The target was a viral JAB domain-containing protein.

Target sequence: MQDFRRDFEAHARQQFPSEACGVIVDGKYWRCRNIADDPTQDFVLDPRDYAVASFYGKIEAVVHSHPQGGIASAVDHCSCVETKTPWHIWSMPDDTWITIEP

Starting nanobody, numbered sequentially along the chain: QVQLQESGGGLVQPGGSLRLSCAASGLTFSDYDMGWFRQAPGKEREFVAMILGINGDTDYADSVKGRFTISRDNGKNTVYLQMDSLKPEDTAVYYCAAKKSARGGLPTDDEYPSWGQGTQVTVSS

Predicted starting complex, target first:
Amino acid sequence: MQDFRRDFEAHARQQFPSEACGVIVDGKYWRCRNIADDPTQDFVLDPRDYAVASFYGKIEAVVHSHPQGGIASAVDHCSCVETKTPWHIWSMPDDTWITIEP
Amino acid sequence: QVQLQESGGGLVQPGGSLRLSCAASGLTFSDYDMGWFRQAPGKEREFVAMILGINGDTDYADSVKGRFTISRDNGKNTVYLQMDSLKPEDTAVYYCAAKKSARGGLPTDDEYPSWGQGTQVTVSS
Repeated sequence: MQDFRRDFEAHARQQFPSEACGVIVDGKYWRCRNIADDPTQDFVLDPRDYAVASFYGKIEAVVHSHPQGGIASAVDHCSCVETKTPWHIWSMPDDTWITIEP
Repeated sequence: QVQLQESGGGLVQPGGSLRLSCAASGLTFSDYDMGWFRQAPGKEREFVAMILGINGDTDYADSVKGRFTISRDNGKNTVYLQMDSLKPEDTAVYYCAAKKSARGGLPTDDEYPSWGQGTQVTVSS
């Protein structure tokens, strides 16, 4: 069984201090490249990686990390609503997970 | 209804080349992301190459980078996969796929991908 949190945490550690991001499809984590202008402060899912993941099924959630911690930002909440998809956020210093709903 | 028909598969020796075609109908071609996937016996289907509808950006699996090239002809509603320097491990059924492109960054449109029936590529000495 795929544990998306374990897979995401591995990705996020590899990308530190940049934000890691990706999506959940069929309960599995799919890595996406972060193509933001400053990936240490923001994330933008690479549309190519997103497209590949979407061929495997419905996008169930978006996942990203906060390498410096903190709560979900106002931008995170607005984007979550716009996507109509739950967002899972890993706060790395606190080692805590936050889920926000659209 | 989107329909996809692959062609161009066959038997080829290692080091050889093949060009796969995928004719698409029932879609506005530039609104769709197109991809090639493959499945060898007893293995899961794996990503090979994709091309975005909106800007034509491409991506490739690491195993095929430098050897395979995806392209599209919007006038013919056709996507191609040029496969060069073929290896026995490239042996698989190759599937064409189409999915409507995301709107405004993260997608909110819930359309399932369409798949062709596949074309066999066999690389054997």

No experimental measurements were used; all structures and binding effects are computational predictions.

## Mutant 1

Carrying D33Y, T58I, L106A and P107E, the binder was predicted to bind more weakly than the starting design, the initial template. In CDR1, Tyr33 kept the aspartate's contact with target Ala51 and also reached Phe55. In CDR3, however, Glu107 lost the proline's packing against target Tyr50, perhaps because a carboxylate suited that aromatic surface poorly.

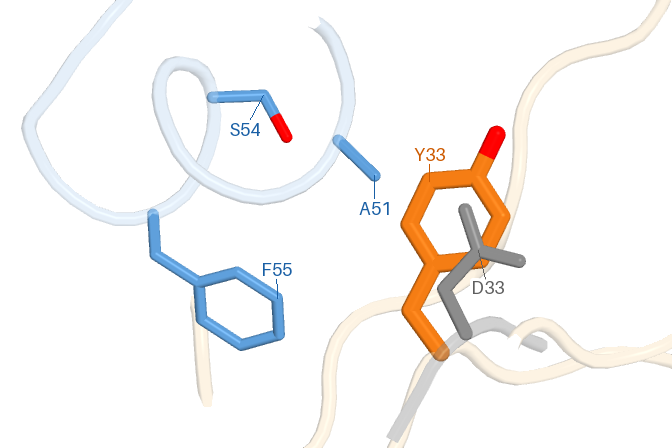
D33Y beside target Ala51, Ser54 and Phe55, with the old side chain gray, the new one orange and target residues blue. Throughout, dashed lines are the polar contacts of just the one model drawn; the text counts only contacts that most of the models share.

## Mutant 2

D57T, D59G, L106N and T108S weakened predicted affinity. In CDR2, Asp59 had formed a salt bridge with target Arg33 and rested against Arg48; glycine, lacking a side chain, did neither. Thr57 still met target Arg48, but binder Pro107 left target Tyr50. The missing charge pair was a plausible contributor.

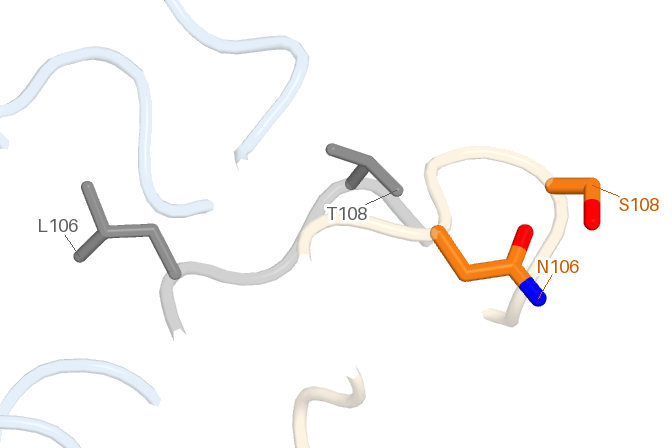
L106N and T108S, with the old binder laid onto the new pose and no target residue near enough to draw.

## Mutant 3

With L52F, D59S, L106I and P113K, predicted affinity fell far below the template's. The complex could not be modelled reliably, so the new contacts were unknown. The mutations replaced the CDR2 leucine lying against target Pro47 and Arg48, the salt-bridging aspartate, and the CDR3 proline on target Phe55.

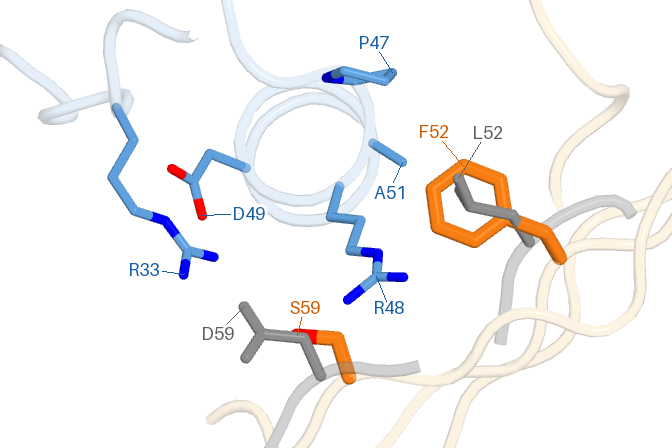
L52F and D59S near target Arg33, Pro47, Arg48 and Asp49.

## Mutant 4

The binder bearing P107N and P113D formed a weaker predicted interaction than the template. These CDR3 prolines had packed against target Tyr50 and Phe55, respectively. Asn107 only skimmed the Tyr50 region, and Asp113 merely brushed target Ser54. Polar side chains probably covered the aromatic rings less well, and removing prolines may have loosened the loop.

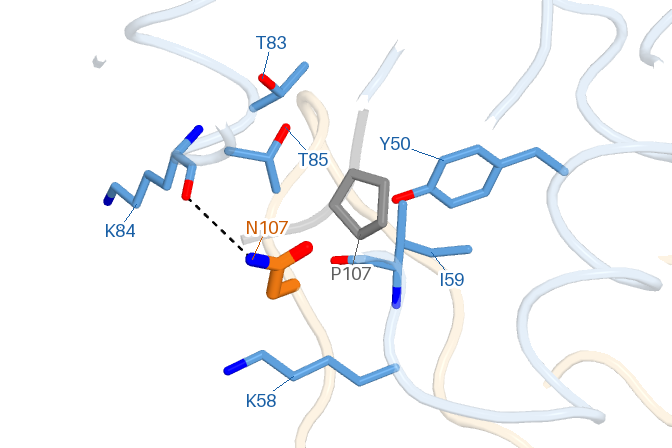
P107N near target Tyr50, Ile59 and Thr83, with the old binder laid onto the new pose.

## Mutant 5

L52D, A98Y, K99P and T108D greatly weakened predicted affinity. No dependable binding mode emerged. Binder Lys99 had lain along target Ser54 and Phe55, and proline would both shorten that side chain and constrain the CDR3 backbone. Asp52 meanwhile put a charge where leucine had supplied nonpolar packing.

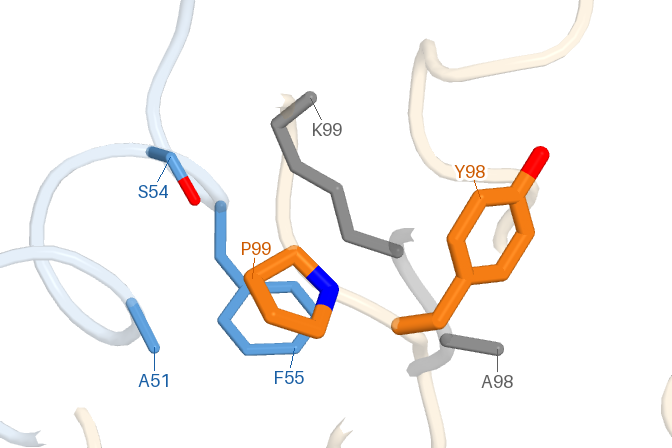
K99P and A98Y near target Ala51, Ser54 and Phe55, with the mutant laid onto the template's pose.

## Mutant 6

Relative to the template, L52P and L106I lowered predicted affinity. In CDR3, Ile106 settled against target Glu82 and Thr83, where leucine had only grazed Thr83. Pro52, however, gave up the leucine's contacts with target Pro47 and Arg48, suggesting that reach at position 52 mattered more than this added packing.

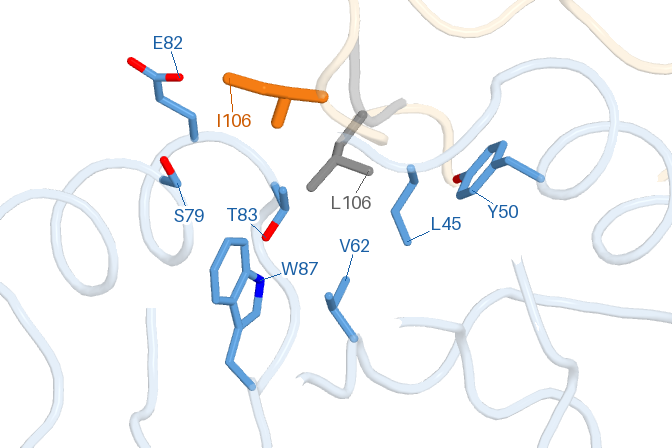
L106I near target Tyr50, Glu82 and Thr83.

## Mutant 7

Carrying D33F, M34L, M50Y and T58W, the binder was expected to bind far more weakly than the template. Its placement on the target was uncertain. Flexible Met50 in CDR2 had fitted against target Arg48 and Val52, and Asp33 against Ala51. Rigid aromatic replacements may have crowded this helix.

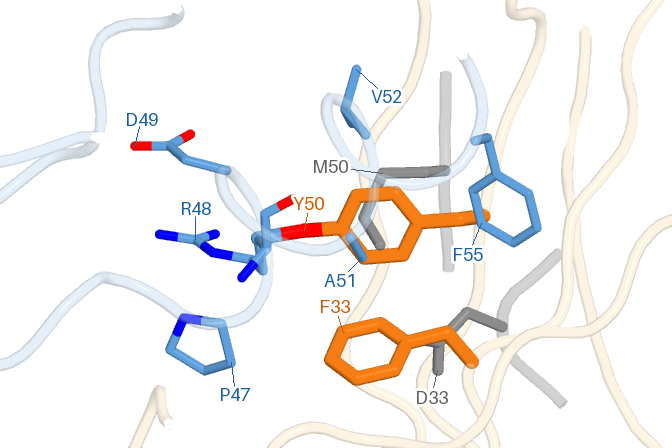
M50Y and D33F near target Arg48, Ala51, Val52 and Phe55.

## Mutant 8

The CDR3 mutations K99R, P107V, T108I and D110L reduced predicted affinity. Arg99 preserved the lysine's contacts with target Ser54 and Phe55, Val107 met Tyr50 and Ile59, and Ile108 gained Glu82 and Thr83. Leu110 lost only the aspartate's faint contact with target Lys58. The contacts did not explain the decline.

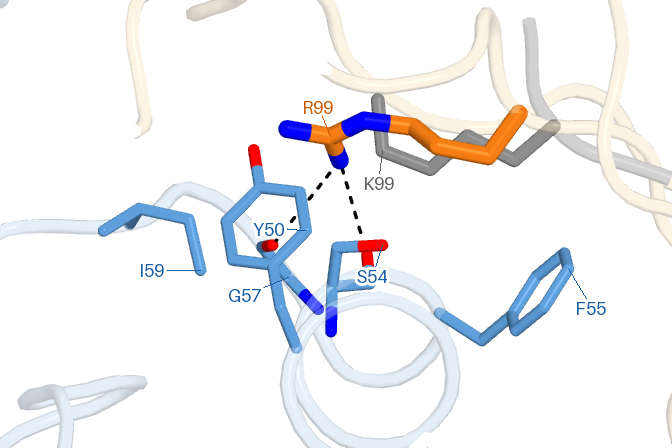
K99R near target Tyr50, Ser54 and Phe55.

## Mutant 9

P107V and Y112L raised predicted affinity, and this mutant became the template. Val107 packed on target Thr83 instead of Tyr50, its branched side chain suiting the threonine's methyl group, and binder Thr58 gained a backbone hydrogen bond to target Arg48. Neither tyrosine nor leucine at CDR3 position 112 held a steady contact. Since P107V also appeared in mutant 8, its value could not be separated from its companions'.

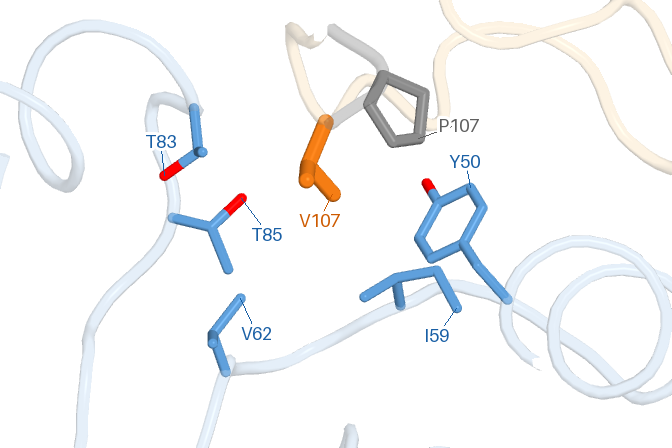
P107V near target Tyr50, Ile59 and Thr83.

## Mutant 10

With G35S, D59E, D109L and P113R, the predicted interaction was weaker than that of the new template. Glu59 retained the salt bridge to target Arg33 but remained near the like-charged Asp49. Arg113 hydrogen-bonded to the target backbone at Ser54 and Gly57, and Leu109 reached Lys84. Ser35 in CDR1 pressed on target Phe55 while framework Trp115 lost it, so the additions may have disturbed the fit around that ring.

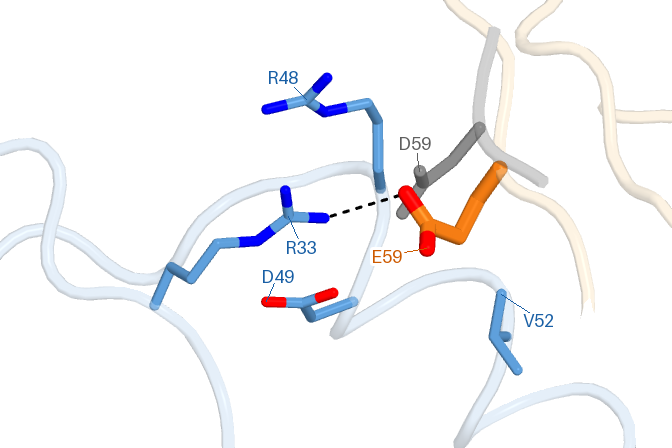
D59E near target Arg33, Arg48, Asp49 and Val52.

## Mutant 11

L52W and P113S sharply weakened predicted affinity. Trp52 kept target Pro47 and Arg48 and added Ala51, while Ser113 stayed on Phe55 and hydrogen-bonded to its backbone. Binder Met50, however, lost target Arg48 and Val52, and new framework contacts appeared. The bulky indole may have shifted the binder on the helix.

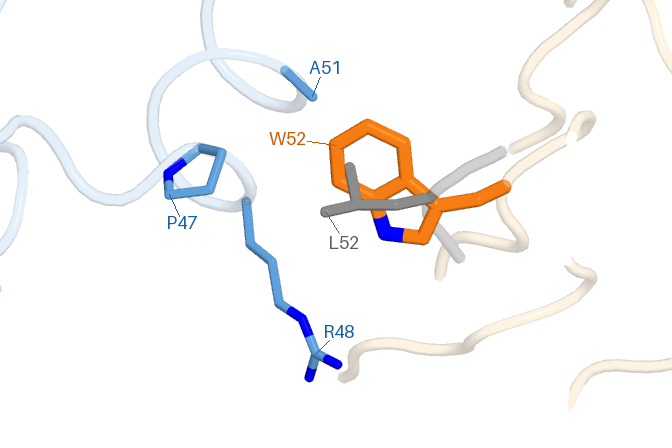
L52W near target Pro47, Arg48 and Ala51.

## Mutant 12

Relative to the template, L52Y, D57V, A98T and L106P lowered predicted affinity considerably. Tyr52 hydrogen-bonded to the backbone of target Arg48 but lost Pro47, and binder Val57 and Met50 both lost Arg48. The framework contacts of mutant 11 recurred, again consistent with a large ring at position 52 displacing the binder.

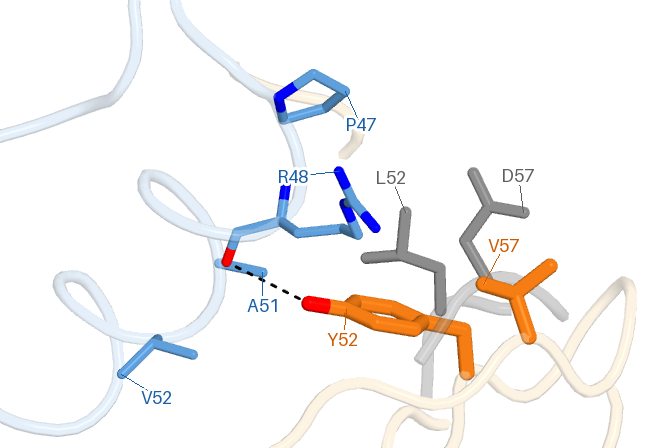
L52Y and D57V near target Pro47, Arg48 and Ala51.

## Mutant 13

Carrying L52N, D59Y, L106N and D109E, the binder formed a much weaker predicted interaction than the template. Tyr59 hydrogen-bonded to target Arg33 and Asp49 but could not supply a salt bridge. Polar Asn52 abandoned target Pro47 and Arg48, and binder Met50 lost Val52. The new hydrogen bonds apparently did not offset these losses.

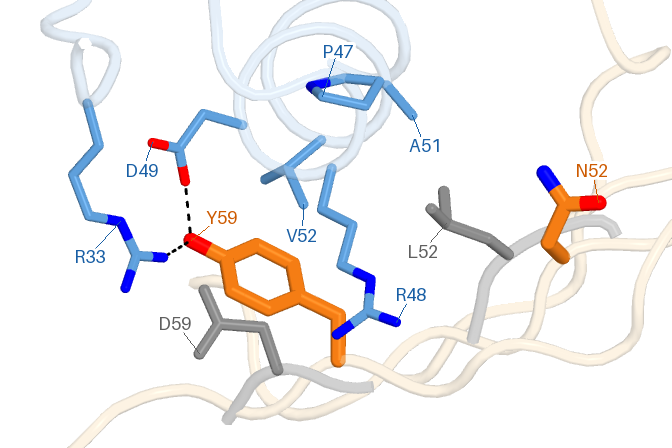
D59Y and L52N near target Arg33, Pro47, Arg48 and Asp49.

## Mutant 14

L52M, D57G, L106Y and T108P improved predicted affinity, and all were carried into the next template. Flexible Met52 preserved the packing on target Pro47 and Arg48, although Gly57 largely released Arg48. Where leucine had grazed target Thr83, Tyr106 packed against Leu45 and Tyr50, hydrogen-bonded to the Leu45 backbone and formed a backbone hydrogen bond with Tyr50. Pro108 gained target Ile59. Tyrosine's ring and hydroxyl seemed well matched to this site, though no mutation was isolated.

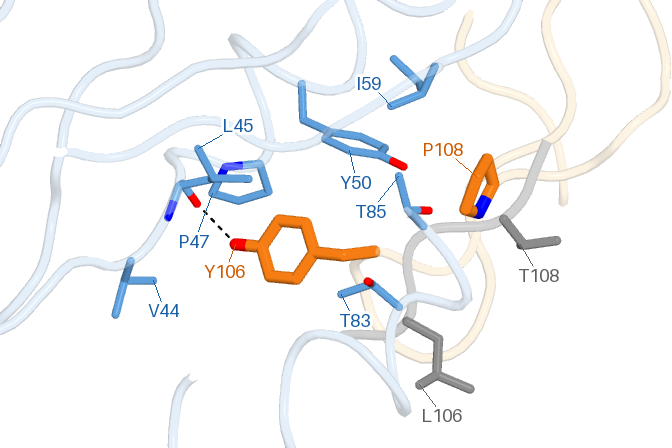
L106Y and T108P near target Leu45, Tyr50 and Ile59.

## Mutant 15

With M52L, Y106K, V107N and P108S, predicted affinity dropped below the template's. Leu52 made the same contacts as methionine. Lys106, however, lost target Leu45 and Tyr50 and only brushed Glu82, while Asn107 left Thr83 and Lys84, and Ser108 left Ile59. This pointed to a need for largely nonpolar side chains along this stretch of CDR3.

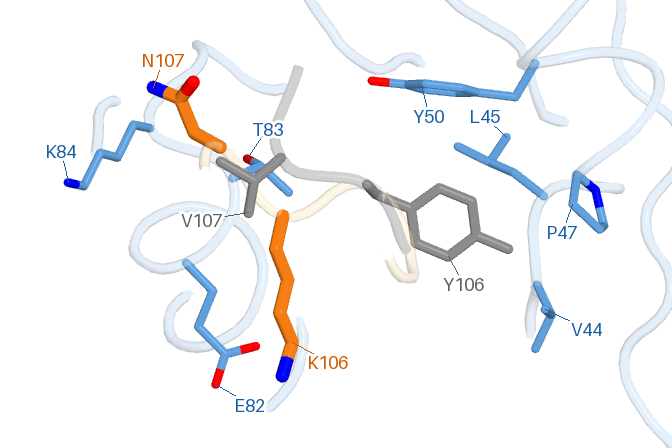
Y106K and V107N near target Leu45, Tyr50, Glu82 and Thr83.

## Mutant 16

The binder bearing G35V and G105W was predicted to bind far more weakly than the template. Both glycines had scarcely met the target. Val35 now packed on target Phe55, and Trp105 in CDR3 on Thr83 and Trp87, but binder Asp33 lost Phe55 and Val107 lost Thr83. The added bulk may have displaced neighbours or restricted the backbone.

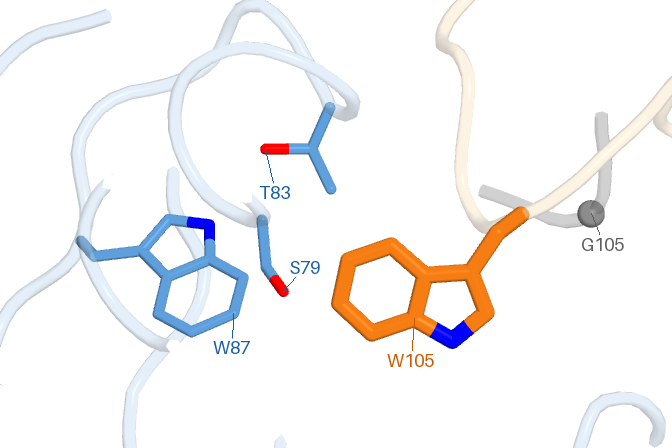
G105W near target Ser79, Thr83 and Trp87.

## The resulting design

Mutant 14 was the best overall, combining L52M, D57G, L106Y, P107V, T108P and Y112L. It was predicted to bind far better than the starting design, with moderate confidence in the modelled interface.

Final sequence: QVQLQESGGGLVQPGGSLRLSCAASGLTFSDYDMGWFRQAPGKEREFVAMIMGINGGTDYADSVKGRFTISRDNGKNTVYLQMDSLKPEDTAVYYCAAKKSARGGYVPDDELPSWGQGTQVTVSS

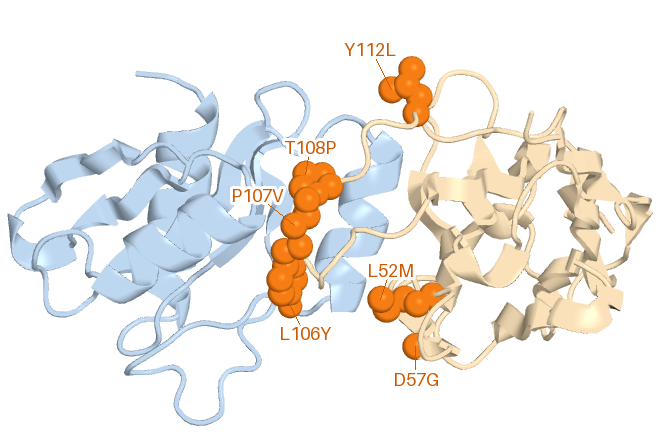
The whole final complex, with the target pale blue, the binder pale orange and side chains that differ from the start as orange spheres.

## What the target wanted

The predictions favored nonpolar coverage of the helical stretch from target Pro47 to Tyr56. Target Phe55 was central, contacted by binder Asp33, Phe37, Ala97, Lys99 and Pro113. Binder Phe47 and Met50 covered target Val52, and flexible, nonpolar leucine or methionine at position 52 suited Pro47 and Arg48. Binder Asp59 supplied the charge pairing with target Arg33.

In CDR3, they favored tyrosine at 106 for target Leu45 and Tyr50, followed by compact nonpolar residues: valine at 107 for Thr83 and Lys84, and proline at 108 for Ile59.

Choices to avoid were aromatic, polar or proline residues at binder position 52, polar residues at 107, and replacement of Asp59, Pro113, Gly35 or Gly105, although all were tested only in combination. Extra contacts often accompanied weaker predicted binding when established packing was lost.